Biochemist: The target is a PEGA domain-containing protein from Halomonas: MDQYLKVVFPTRRLVWIDGVAAAWTNRVFQVETGHHIVTLGPSMKNFEPDHFDLHVTGTLPTAPLIIEFTRRDTDA

The starting nanobody, numbered sequentially, is: QVQLVESGGGLVQSGDSLRLSCTASGRTSIIVSMGWYRQAPGKRRELVADIFNVGIKSYADSVKGRFTISRDNTKDTVYLQMNSLKPEDTAVYYCNAGDYSGRIQYWGKGTQVTVSS

Computed backbone of the complex, before any changes:
Amino acid sequence: MDQYLKVVFPTRRLVWIDGVAAAWTNRVFQVETGHHIVTLGPSMKNFEPDHFDLHVTGTLPTAPLIIEFTRRDTDA
Amino acid sequence: QVQLVESGGGLVQSGDSLRLSCTASGRTSIIVSMGWYRQAPGKRRELVADIFNVGIKSYADSVKGRFTISRDNTKDTVYLQMNSLKPEDTAVYYCNAGDYSGRIQYWGKGTQVTVSS
């Protein structure tokens, strides 16, 4: 069953879902119902939290699950 | 290097359908997503639809239910089926591809879609 997710971040970047690059930030996209691990990538760790561990259910195209990564300043 | 070539644009009447195609060539193995943007005169370029290699699709709210993105079995060609076209859909439609780094975008030259009332 399809669910709807939106991952918010100040800039456009790849959204990694269950270890696979699968979406862009700031857009509503479809995922399967169930458990998903969501992050903005294995590299360039200028975001927090490190990942979301989600159970995605009960969403609609007009009422997606919205999660937000915030940008952090890295001491790079 | 990736090249994108669009086709299928034209002049149609309100309520008509069109199907756009975009074919990628070159180093297509670096592509993670393909899709369509459009730009009307005096407006910003906006997302219409995109599709990722894993099959996840996105649509702009203004086209949901009317437009469908799809691709062929090779994943090098994407299509945009545009139904129930409105004058507001008039724009240059650009094919876009994003790479696996997330940092590089490739753009086609665009194809004009004109919808008369």

Structural biologist: Every structure and outcome here is a computational prediction, not an assay result.

Biochemist: Give me a call on the binder mutations V32→I and S58→A: keep, cut, or indifferent?

Structural biologist: Keep both; predicted binding improves. In CDR1, the larger I32 only grazes target L14, A21 and W24, as valine does. In CDR2, position 58 loses its hydroxyl and goes from skimming target R27, V28 and F29 to resting against R27. Binder S33 also gains packing against target W24. Neither mutation can take sole credit.

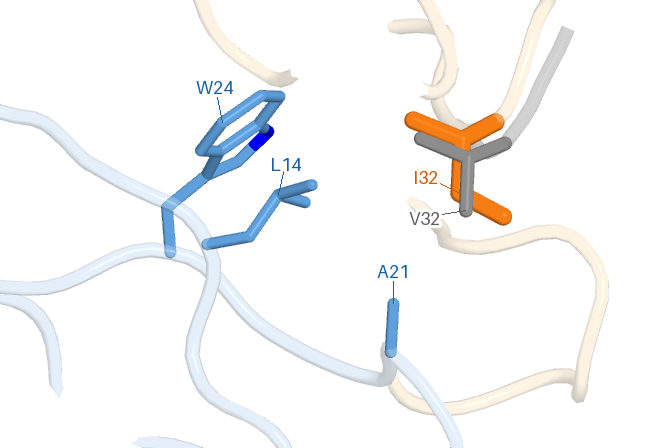
V32→I near target L14, A21 and W24, with the old side chain gray, the new one orange and target residues blue. Only one of the repeated predictions is pictured each time, with dashes for its possible hydrogen bonds; the text counts only contacts that most of the models share.

Biochemist: Should S101→T be considered a gain-of-binding mutation?

Structural biologist: Yes, it gains predicted binding and is carried forward. Threonine adds a branching methyl in CDR3, but both residues merely brush target L14, so the contacts don't explain the gain.

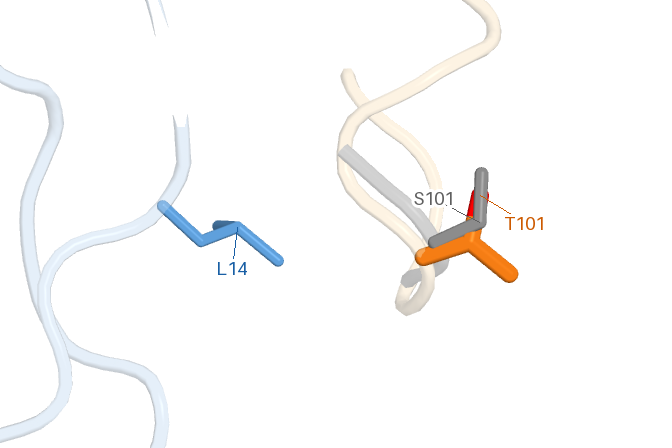
S101→T beside target L14.

Biochemist: With V54→S and T101→V, is binding tightened or loosened?

Structural biologist: Greatly loosened, going by the prediction, with no reliable pose. V54 in CDR2 lies against target A22, a nonpolar contact that serine may serve poorly. T101 hardly reaches target L14, but this candidate can't separate the two mutations.

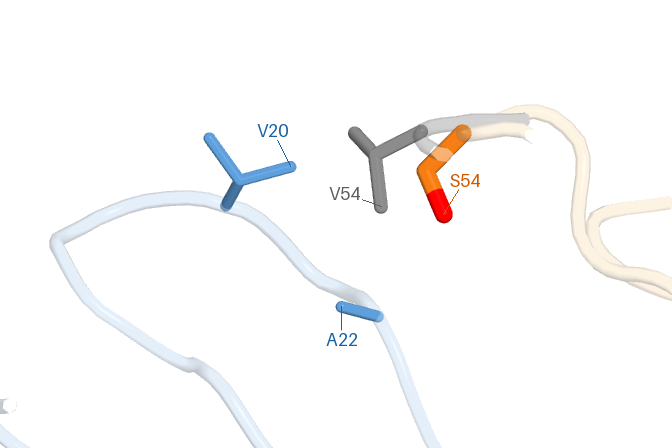
V54→S beside target V20 and A22.

Biochemist: True or false: F52→L would cost the binder some binding.

Structural biologist: True, much of the predicted binding is lost, and the binder's placement becomes uncertain. F52 in CDR2 spreads its ring over target L14, A21, A22, A23 and W24. Leucine is hydrophobic too, but probably lacks the broad, flat face to cover that patch.

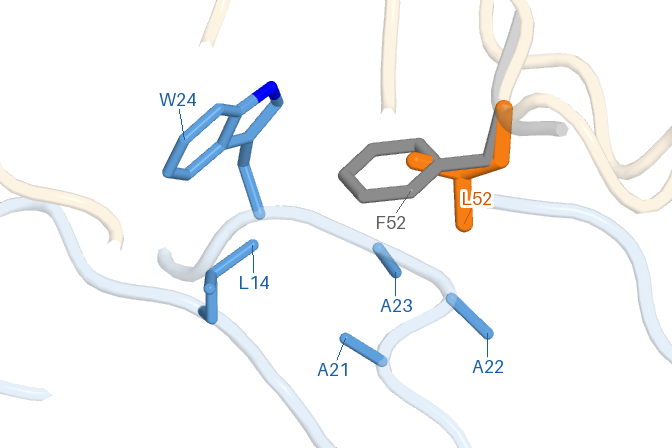
F52→L laid onto the earlier design's pose, with target L14, A21, A22, A23 and W24.

Biochemist: Does A58→E strengthen or weaken the complex?

Structural biologist: It weakens the modelled complex severely, leaving no dependable pose. In the best design so far, A58 nestles against target R27 and F29. Glutamate might seem a partner for that arginine, but is probably too large or too polar for the spot.

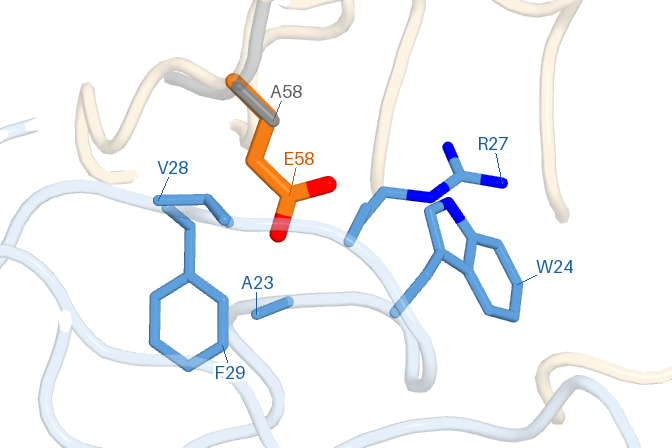
A58→E laid onto the earlier design's pose, near target R27, V28 and F29.

Biochemist: I'm curious whether V54→M holds the target more firmly than the best design so far does.

Structural biologist: No, far less firmly in the prediction. Methionine keeps valine's contact with target A22 and also reaches V20. The contacts don't account for the loss, though a long, flexible chain may fit this loop less well than a compact one.

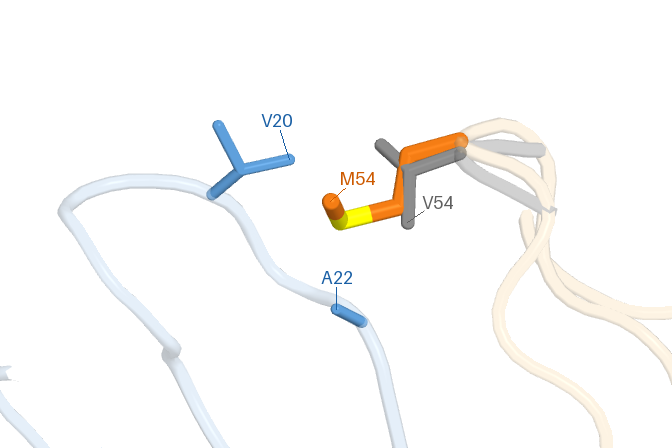
V54→M beside target V20 and A22.

Biochemist: What's your call on A58→S, T101→S and R103→E: keep, cut, or indifferent?

Structural biologist: Cut; predicted binding worsens sharply. Position 58 slackens against target R27 and F29, although binder I56 gains contact with target A22. In CDR3, position 101 still just grazes target L14, and 103 grazes target M44 with either charge. Undoing two retained mutations plausibly hurts, but the charge reversal may contribute.

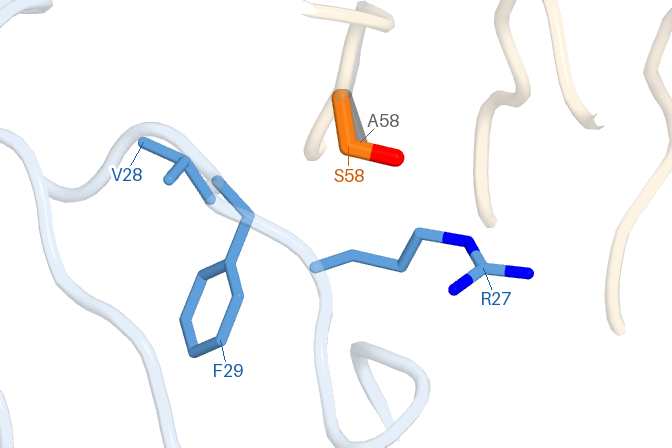
A58→S beside target R27, V28 and F29.

Biochemist: Is the candidate with I56→P and T101→S a gain-of-binding variant?

Structural biologist: No, it loses predicted binding heavily and has no trustworthy pose. I56 in CDR2 leans on target F29, and proline could disturb that contact and the local backbone. Position 101, on the fringe of target L14, also returns to the less favored serine, so the blame may be shared.

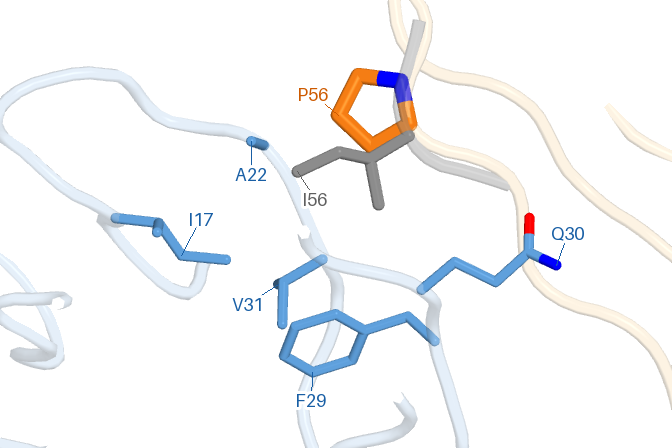
I56→P near target A22, F29 and Q30.

Biochemist: With I32→W, F52→L and A58→L, is binding tightened or loosened?

Structural biologist: Much loosened, by the look of the prediction, which gives no clear placement. F52→L is damaging alone and could be enough. Extra bulk at 32, near target L14 and A21, and at 58, against target R27 and F29, doesn't rescue it.

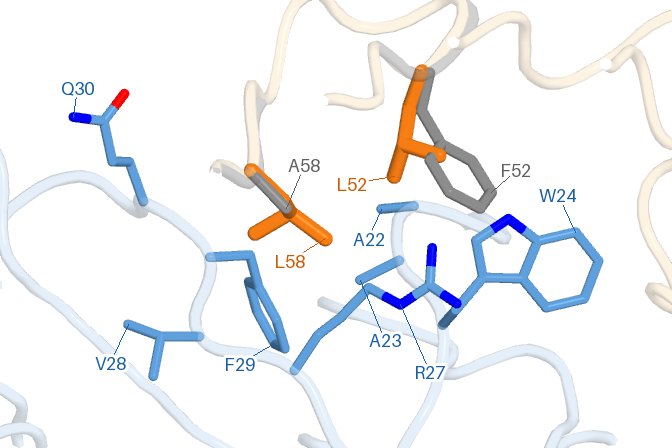
F52→L and A58→L laid onto the earlier design's pose, near target A22, W24, R27 and F29.

Biochemist: True or false: Y100→G would cost some binding.

Structural biologist: True, computed binding falls. This CDR3 position scarcely meets target L14 either way, so the contacts offer little explanation. Glycine may leave the loop too flexible.

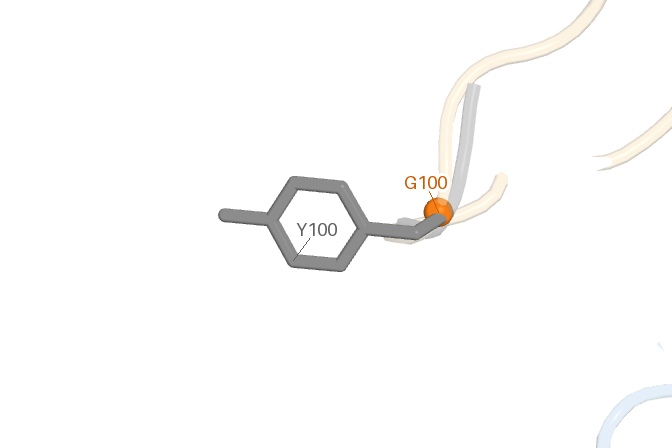
Y100→G, with no target residue close enough to be drawn.

Biochemist: Does V54→L strengthen or weaken the complex?

Structural biologist: It weakens it greatly in the model. Leucine meets target V20 instead of A22, which binder I56 now touches. Binder K57 loses its backbone hydrogen bond to target Q30, and binder A58 comes off target F29. As with methionine, the longer side chain seems a poor fit, here perhaps shifting CDR2.

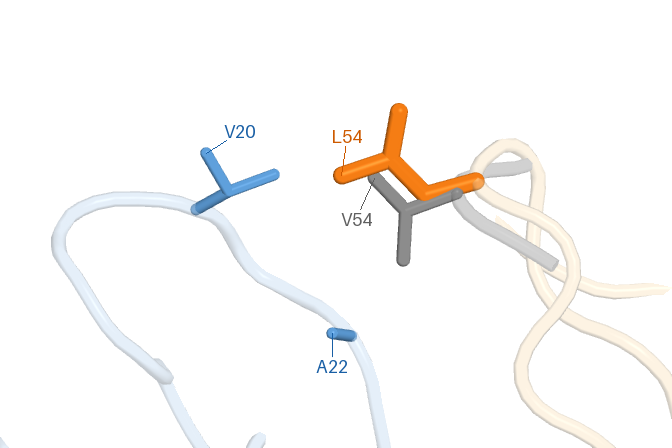
V54→L beside target V20 and A22.

Biochemist: I wonder whether I56→T leaves the target bound more firmly.

Structural biologist: Yes, more firmly by prediction, making this the best design so far. Threonine keeps the contact with target F29, settles against target A22 and hydrogen-bonds to that residue's backbone. It is branched like isoleucine, and its hydroxyl probably helps by pairing with a polar group amid nonpolar side chains.

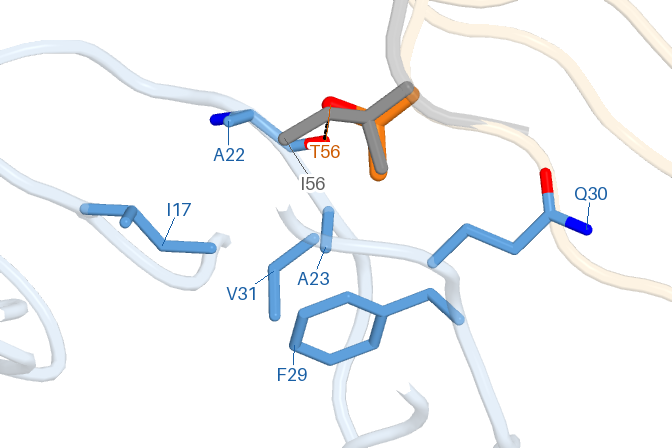
I56→T near target A22, A23 and F29.

Biochemist: Give me a call on F52→M: keep, cut, or indifferent?

Structural biologist: Cut; expected binding is far worse. Methionine still covers target A22, A23 and W24 but misses L14 and A21. Binder T56 and A58 lose packing against target A22 and F29, respectively, and binder K57 loses its bond to target Q30. New contacts from binder D50 to target R27 and binder Q105 to target R12 don't compensate. The ring may help seat all of CDR2.

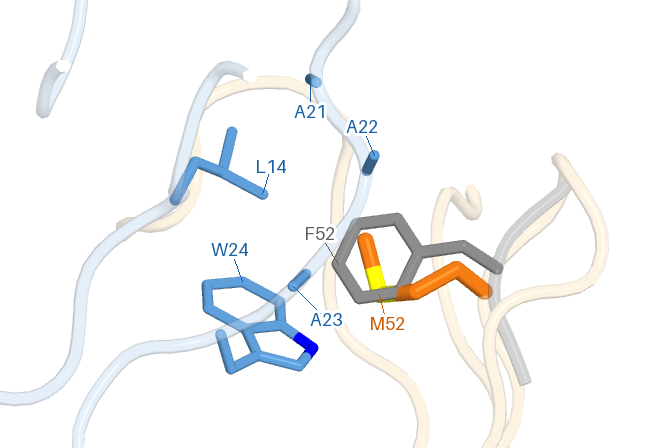
F52→M among target L14, A21, A22, A23 and W24.

Biochemist: Should G98→E count as a gain-of-binding mutation?

Structural biologist: No, it loses a great deal of predicted binding. G98 in CDR3 is only marginally in touch with target R12 and W24. Glutamate forms salt bridges with target R12 and R27 and presses against W24. However, binder S33, A58 and Q105 lose their packing against target W24, R27 and R12, respectively. The new side chain apparently disrupts more than it supplies.

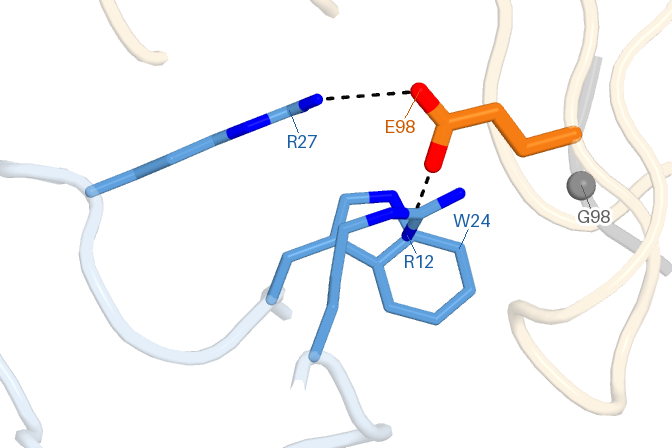
G98→E among target R12, W24 and R27.

Biochemist: With Y59→Q, Y100→V and T101→V, is binding tightened or loosened?

Structural biologist: Tightened, according to the prediction, so all three stay. Position 59 in CDR2 goes from brushing target V28 and Q30 to brushing only V28, while 100 and 101 remain at the edge of target L14. Binder framework residue K64 trades a hydrogen bond with target P61's backbone for one with target Y4. No single cause stands out, but V101 being acceptable here casts suspicion on V54→S in the earlier pair.

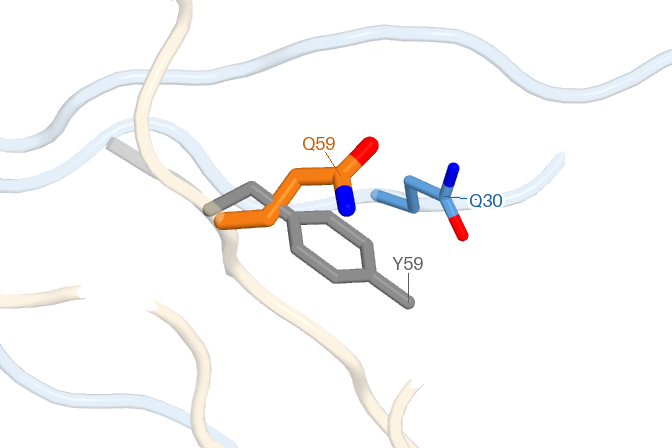
Y59→Q beside target Q30.

Biochemist: True or false: I32→F with F52→E would cost some binding.

Structural biologist: True, the predicted loss is large, and no convincing pose emerges. In the best design so far, I32 sits against target L14 and W24, where phenylalanine might crowd. Glutamate at 52 swaps the ring for a charge facing a hydrophobic patch, a likely cause, though not isolated here.

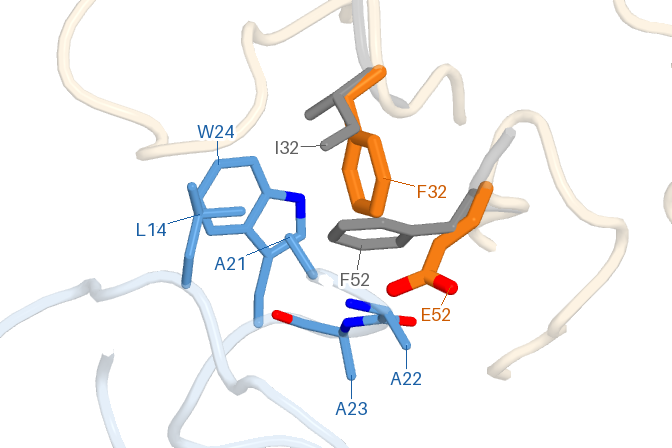
F52→E and I32→F laid onto the earlier design's pose, with target L14, A21, A22, A23 and W24.

Biochemist: Do I32→V, F52→V and K57→L strengthen or weaken the complex?

Structural biologist: They weaken the predicted complex drastically, leaving its arrangement unresolved. Both valines offer less surface to target L14 and W24. K57 in CDR2 bonds to target Q30 through its backbone, which leucine could in principle preserve. Losing F52 is again my main suspect.

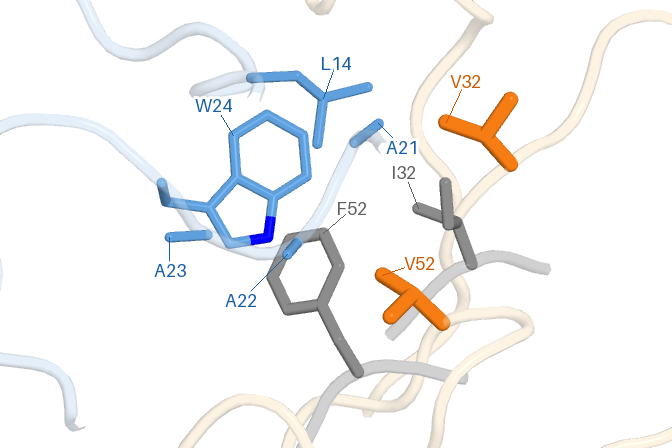
F52→V and I32→V near target L14, A21, A22, A23 and W24.

Biochemist: Which design comes out best overall?

Structural biologist: The one carrying V32→I, I56→T, S58→A, Y59→Q, Y100→V and S101→V. It has a confidently modelled interface and far better predicted binding than the start: QVQLVESGGGLVQSGDSLRLSCTASGRTSIIISMGWYRQAPGKRRELVADIFNVGTKAQADSVKGRFTISRDNTKDTVYLQMNSLKPEDTAVYYCNAGDVVGRIQYWGKGTQVTVSS

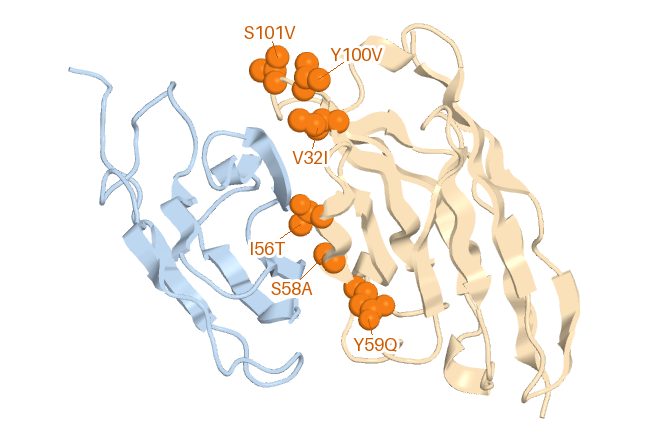
The whole final complex, with the target pale blue, the binder pale orange and side chains that differ from the start as orange spheres.

Biochemist: So what does this target want from a binder?

Structural biologist: The predictions favor a closely fitted CDR2. That means phenylalanine at 52 over target L14 and A21 through W24, compact valine at 54 against target A22, and threonine at 56 bonding to that alanine's backbone. Binder K57 pairs its backbone with target Q30, and a small alanine at 58 meets target F29.

Around these, binder I32 and S33 engage target W24. Binder Y37, L47 and D50 hold target R27 by a hydrogen bond, packing and a salt bridge, respectively. Binder G102 and Q105 meet target R12, and binder K64 reaches target Y4 and P61. Of these surrounding positions only 32 is varied, so the others' preferences remain open.

The predictions argue against replacing F52 with aliphatic residues, lengthening 54, putting glycine at 100, or placing glutamate at 58 or 98, even with target arginines nearby.